Designing a nanobody against a YecA family protein

The surface our nanobody covers on its target, a YecA family protein from Atopomonas, is mostly helical, with acidic side chains lying beside nonpolar ones. Everything said here about structure and binding comes from a prediction model, not from an experiment.

Target sequence: MSAAPYSALAELLAQVTPHVSPAELHGHLLGYLCAGIELDDATWLKAAGELLGQPQDVWPEALGMAMQGLRAMSAKELGEGEMAVVVLLPGDDMPLIERTRALGYWCQGFLAGFGLAGASLSLSEDAQEVLTDLAAIAQIGSEDSDTDEAEGDYMEVQEYLRVAPLLLFSEARRQLRQAQADSSQKTLH

Starting nanobody: QVQLVETGGGLVQPGGSLKLSCAASGSTFPLYPVGWYRQAPGKQRELVATMNIAGDTKSEDSVKGRFTISRDNAKNTVYLQMNSLKPEDTAVYYCNAVRRFPRGIEYWGQGTQVTVSS

Computed backbone of the complex, before any changes:
């Protein structure tokens, strides 16, 4: 996988909208996936079009291909029991304030996607704590100064975002399995 | 909500080894940086070793090379492997799970006694 997919995707997105960064898009995708619902390409491209405010029929072909690749890679990470996910953020050569804003955008996207796909989930106290933390992160990006302490805070939050989706995904999967078991008597015909 | 319980302390001879365990509760434990601290009689509590969420570790100079922090998130447990123990390592050892960001959240165990004496 390319070491710099963020900037390539940012260039493609800029052809369609000035309002959605790769971080927000990736967060949105992970939010959908972590609700435990299978997300095929057609459903994802429709959801992405709604996020962008532009349907896929006006996108460059390369953007559609990148969207499909992002979904496939992210779904594979979740399905393979990885210990951490890749979080799509600006490269380390970018200013800290821009990288920190991207953390917030990622969380905004995640909360929106999880809220849409997971509306019927009954969340544990632990899952609610994680969502509360993501909401707090979504609000911090414009206040940080560019210091060594701020760089350390960024790294801690980045590592949090690599693990938190897995915890939510695990809970959502448990609930969907329980719901399927509970409804099995209904499907005997 | 994380609760922490240390075990594995005891009496050991100089040059010996001991492995401390800190059992954590709650499914959010993997989201916390963790650490070991110690407090000798009449002294302030001091940092021994830490591990961030990514698994990167840092150790106090006085224990570097002798003590190793590790964690097993599947077992919800943090460890401190202590080798080449010296009488000055005698203290109550505490584990913690503490995060400064996004919200300052801090959990501590009750401590376990380590005594290094001939």

Numbering runs sequentially along each chain, without an antibody scheme. M83, A84 and residues numbered above 118 belong to the target; all others named belong to the nanobody, whose binding loops are CDR1, CDR2 and CDR3. Each trial alters the parent, the best design so far.

Problem 1. In CDR2, A54 rests against target E159, while D56, like I105 in CDR3, has no stable contact. What do A54L, D56R and I105K do together?

Solution. Predicted binding is improved, and this becomes the parent. L54 reaches target E159 and R162, K105 grazes E129, and R56 has no settled partner. CDR3 gains packing on D153, Y160 and T132, while I53 leaves Y160. Added positive charge plausibly suits this acidic surface, but no substitution can be credited alone.

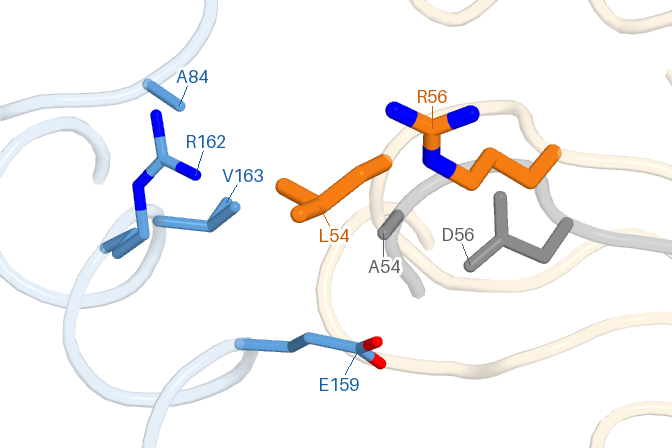
A54L and D56R near target E159 and R162, with old side chains gray, new ones orange and target residues blue. These views use one predicted model apiece and draw its polar contacts as dashes; a bond that most other predictions lack is treated as absent in the text.

Problem 2. T28 in CDR1 lies against target D126, and F101 in CDR3 against D153, E156 and V157. What follows from T28N with F101I?

Solution. The variant is predicted to bind more tightly, and both substitutions are kept. N28 hydrogen-bonds to E129 and the backbone of D126, I101 retains the old contacts, and R56 forms a salt bridge with E159. The amide's hydrogen bonds may help, though either substitution could be responsible.

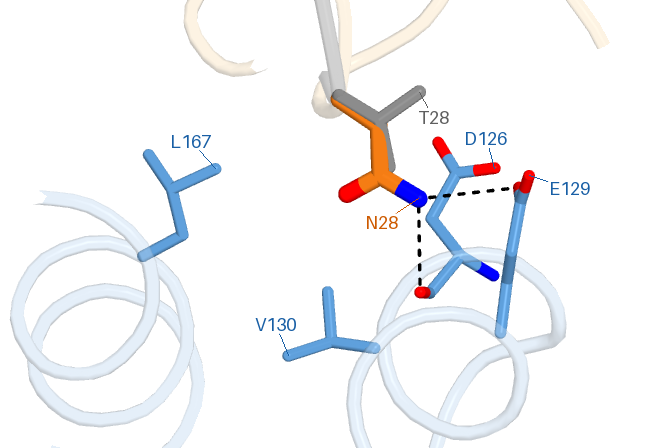
T28N beside target D126 and E129.

Problem 3. N52 in CDR2 hydrogen-bonds to target E159. How does N52Y fare?

Solution. It is expected to be a stronger binder and becomes the parent. Y52 only brushes E156 and E159. Elsewhere, I53 regains Y160 and R99 pairs with E129, while P30 loses its packing on L167 and R100 its salt bridge to E156. The benefit may be indirect, through resettling of the loops.

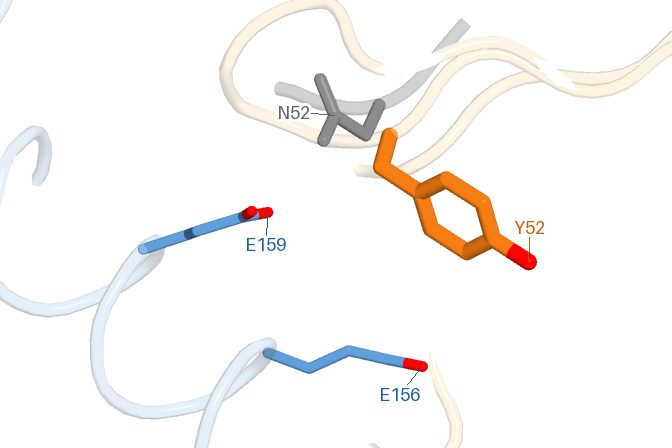
N52Y beside target E156 and E159.

Problem 4. G26 in CDR1 has no lasting contact. What does G26R bring?

Solution. Predicted binding is reduced, so the parent stays. R26 does form salt bridges with target E125 and D126, but exposed charge pairs may not repay the loss of glycine's backbone freedom.

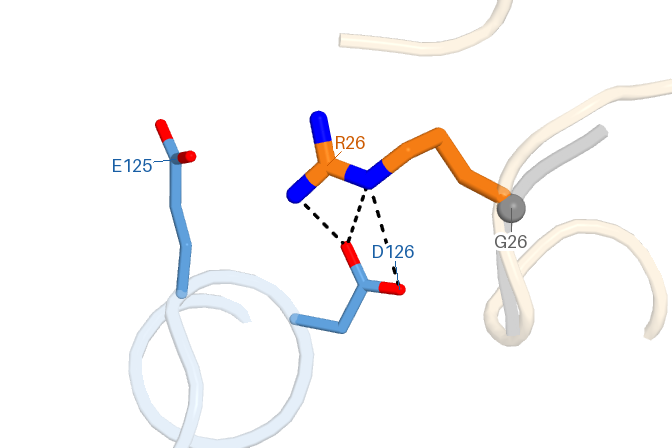
G26R near target E125 and D126.

Problem 5. P30 in CDR1 just grazes target V163. What happens with P30S?

Solution. The variant is predicted to bind far more weakly and is dropped. S30 lightly touches V163 and L167, which does not explain the result. Perhaps proline's rigid ring shapes the loop.

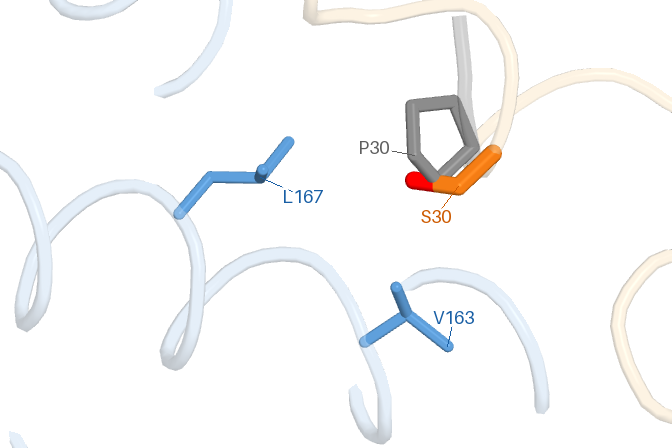
P30S near target V163 and L167.

Problem 6. In CDR3, R99 forms salt bridges with target E129 and D133 and leans on Y160, while P102 sits against D133, I137 and Y160. P30 grazes V163. What of P30I, R99H and P102M?

Solution. Predicted binding is greatly reduced, and the parent stands. I30 meets V163 and L167, M102 keeps proline's partners, and H99 stays on Y160 but trades the salt bridges for a hydrogen bond to E156. Lost charge or lost proline rigidity could be the cause.

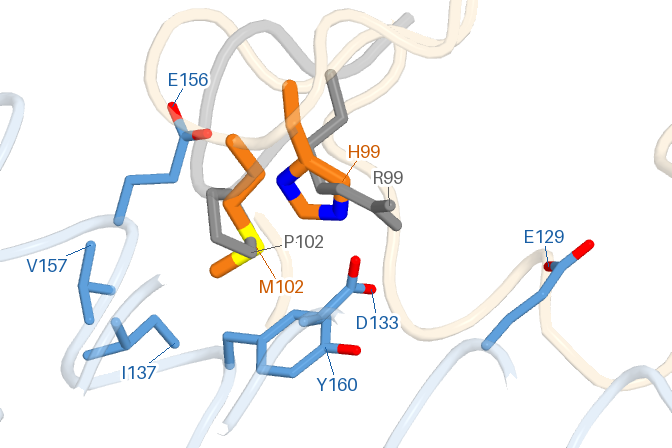
P102M and R99H among target E129, D133, I137, E156 and Y160.

Problem 7. N28 hydrogen-bonds to target D126 and E129, L54 touches E159 and R162, and R99 pairs with E129 and D133. How do N28F, L54T and R99L fare?

Solution. This is expected to be a much weaker binder and is set aside. The model cannot place it reliably. Nonpolar side chains at 28 and 99 would plausibly leave the target's acids without partners.

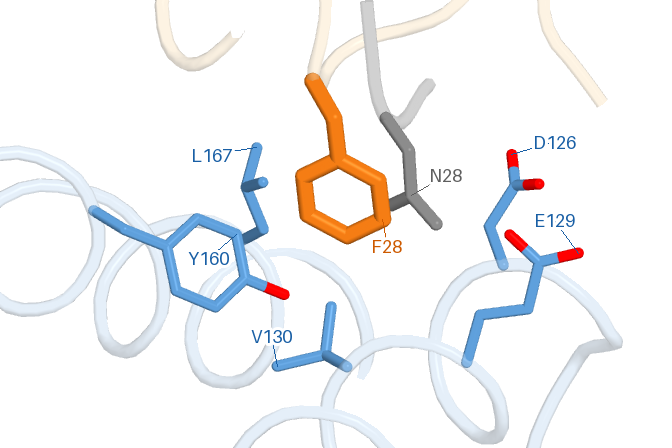
N28F with target D126, E129 and V130.

Problem 8. Y32 in CDR1 hydrogen-bonds to target E129. What does Y32W do?

Solution. Predicted binding is sharply reduced, so tyrosine stays. W32 finds no stable contact, and E129 also loses N28 and R99. The tyrosine hydroxyl seems to organize a network around that glutamate.

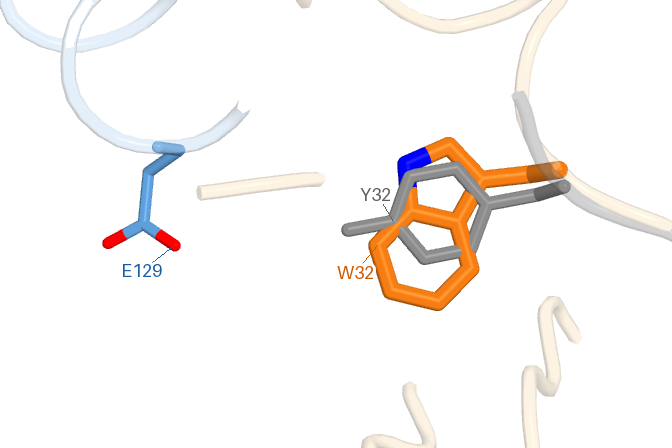
Y32W beside target E129.

Problem 9. In CDR1, S27 hydrogen-bonds to target D126, and L31 nestles among Y160, V163, A164 and L167. What comes of S27T with L31F?

Solution. The variant is predicted to bind much more weakly and is discarded. Both new residues keep the old contacts, yet Y32 and R99 lose E129, and N28 loses the D126 backbone. The bulkier ring may displace its neighbors, though this trial cannot separate the substitutions.

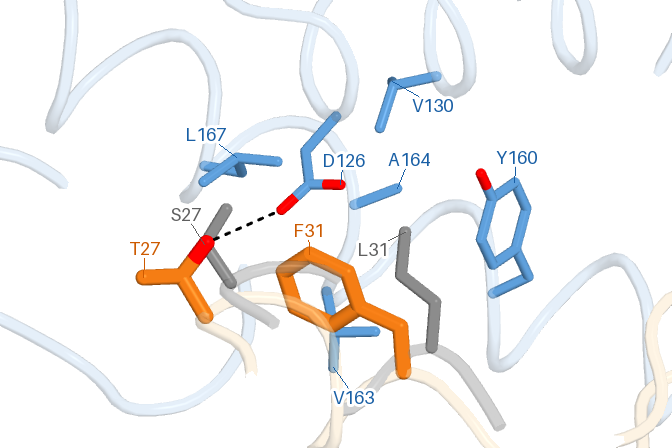
L31F and S27T with target D126, Y160, V163 and L167.

Problem 10. G26 has no regular partner, and Y32 bonds to target E129. What if we make G26N and Y32N?

Solution. Predicted binding is greatly reduced, and neither is kept. No dependable pose emerges. Asparagine at 32 is probably too short to reach E129, and losing glycine may add strain.

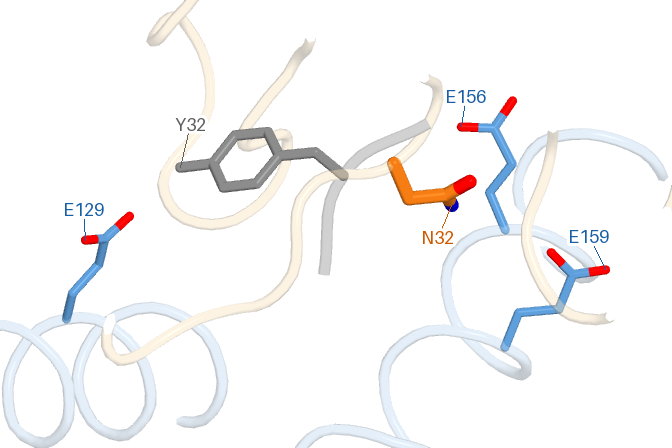
Y32N laid onto the parent's pose, near target E129, E156 and E159.

Problem 11. R56 pairs with target E159, R99 pairs with E129 and D133, and P102 contacts D133, I137 and Y160. Where do R56Y, R99I and P102Q lead?

Solution. We expect a far weaker binder, so the parent remains. Y56 and Q102 make no persistent contact, and I99 holds only Y160. Removing arginines from an acidic interface is a likely cost, possibly compounded by losing proline.

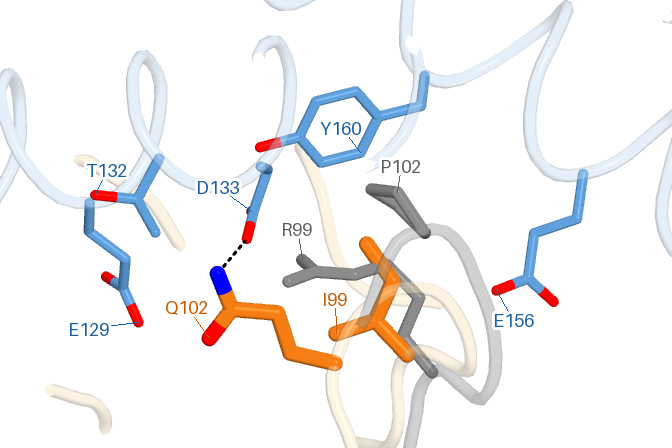
P102Q and R99I near target E129, D133 and Y160, with the parent laid onto the new pose.

Problem 12. I101 rests on target D153 and V157. What is the effect of I101V?

Solution. The variant is predicted to bind far more weakly, and isoleucine stays. Its placement is uncertain, so contacts cannot explain why one carbon matters so much. Valine may be too short to seat CDR3.

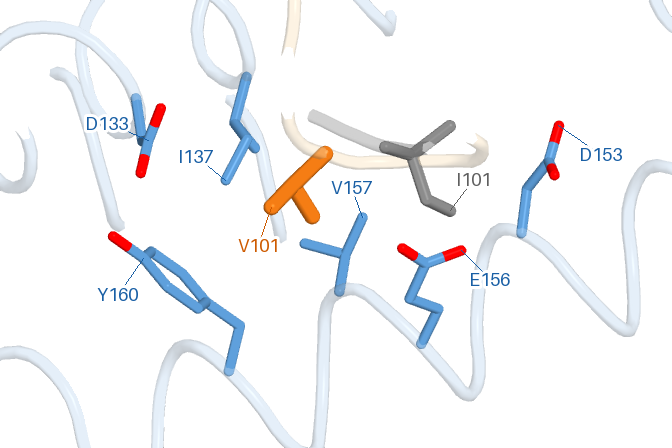
I101V with target D153, E156 and V157.

Problem 13. L31 sits among target Y160, V163, A164 and L167. What does L31F do alone?

Solution. Predicted binding is again greatly reduced, and leucine stays. F31 loses A164, and the same polar links to D126 and E129 break as in trial 9. The ring therefore suffices without S27T, probably by shifting CDR1.

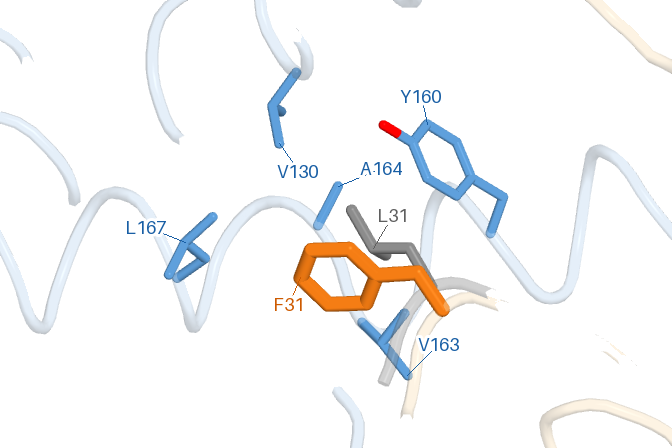
L31F among target Y160, V163, A164 and L167.

Problem 14. Y32 hydrogen-bonds to target E129, and R56 forms a salt bridge with E159. How about Y32G with R56L?

Solution. This is expected to be a much weaker binder and is not kept. It settles into no convincing pose. Each substitution removes a glutamate's partner, so either could contribute.

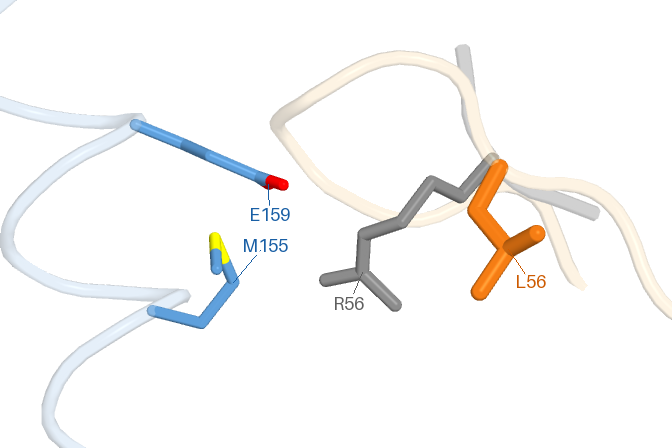
R56L laid onto the parent's pose, near target M155 and E159.

Problem 15. Return to L31, against target Y160, V163, A164 and L167. What does L31D do?

Solution. Predicted binding is severely reduced, leaving the parent in place. The model finds no trustworthy arrangement. Burying a carboxylate against this nonpolar patch would probably be costly.

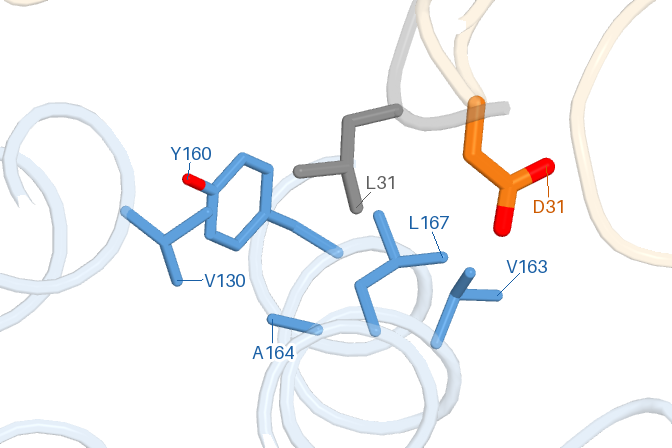
L31D laid onto the parent's pose, among target Y160, V163, A164 and L167.

Problem 16. I53 in CDR2 lies against target E159, Y160 and V163. What changes with I53Y?

Solution. The variant is predicted to bind much more weakly and is dropped. Y53 keeps E159 and Y160 but exchanges V163 for E156, while L31 loses L167. The larger ring appears to disturb the nonpolar packing.

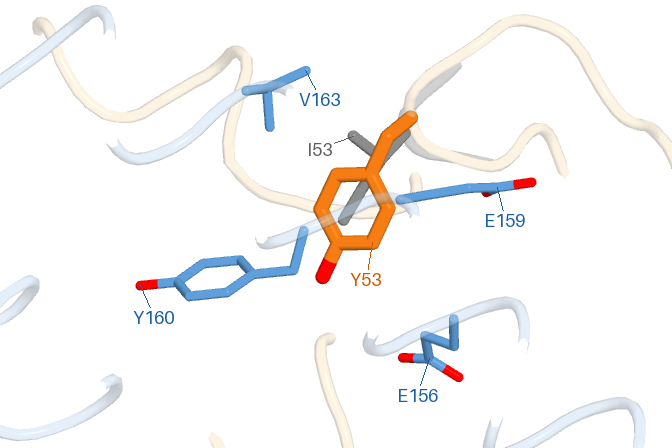
I53Y with target E156, E159, Y160 and V163.

Problem 17. I53 touches target E159, Y160 and V163, R56 pairs with E159, and I101 touches D153 and V157. What do I53E, R56S and I101Y yield?

Solution. A far weaker binder is expected, and the parent holds. No reliable pose is found. Placing an acid beside E159 while removing its arginine partner could cause repulsion, and Y101 may also fit poorly.

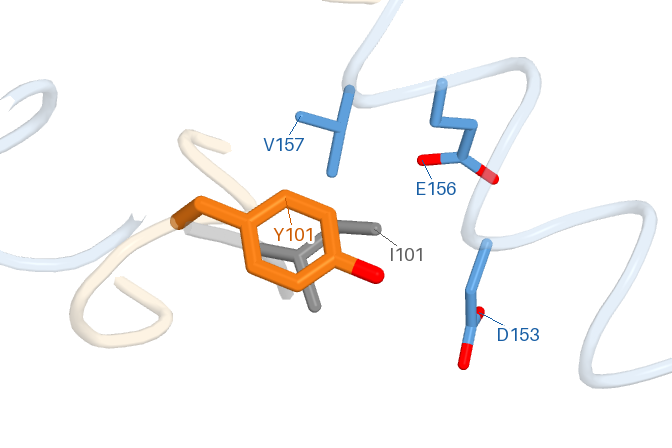
I101Y laid onto the parent's pose, near target D153, E156 and V157.

Problem 18. L31 occupies the patch around target V163, L54 meets E159 and R162, and I101 meets D153 and V157. How do L31M, L54N and I101Y fare?

Solution. Predicted binding is greatly reduced, and none is kept. M31 adds V130, but N54 loses R162 and Y101 loses D153. The salt bridges from R56 to E159 and R99 to E129 also break, which may outweigh the added packing.

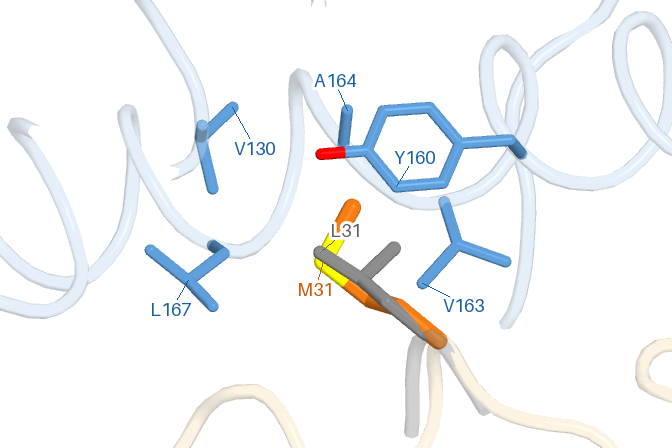
L31M among target V130, Y160, V163 and L167.

The best design comes from trial 3 and carries T28N, N52Y, A54L, D56R, F101I and I105K. It is predicted to bind far more tightly than the start, with moderate confidence in the modelled interface.

Final nanobody: QVQLVETGGGLVQPGGSLKLSCAASGSNFPLYPVGWYRQAPGKQRELVATMYILGRTKSEDSVKGRFTISRDNAKNTVYLQMNSLKPEDTAVYYCNAVRRIPRGKEYWGQGTQVTVSS

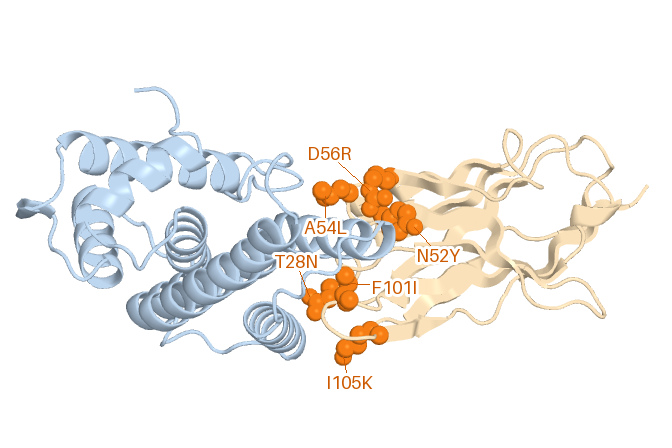
The final complex, with the target pale blue, the nanobody pale orange and substituted side chains as orange spheres.

What, then, does this target want? On its nonpolar surface, the predictions favor closely fitted aliphatic side chains: L31 and I53 around Y160 and V163, and I101 on V157. Around its acids they favor hydrogen-bond donors and positive charge: S27 and N28 at D126, N28, Y32 and R99 at E129, R99 and R103 at D133, R100 at D153, and R56 at E159. They also favor P30 and Y52, although these hardly touch the target.

The predictions argue against aromatic bulk at 31 or 53, an acid at 31, a shorter side chain at 101, and replacing Y32. Replacing R99 also looks unfavorable, though it is tested only alongside other substitutions. As G26R shows, new salt bridges alone do not ensure better predicted binding.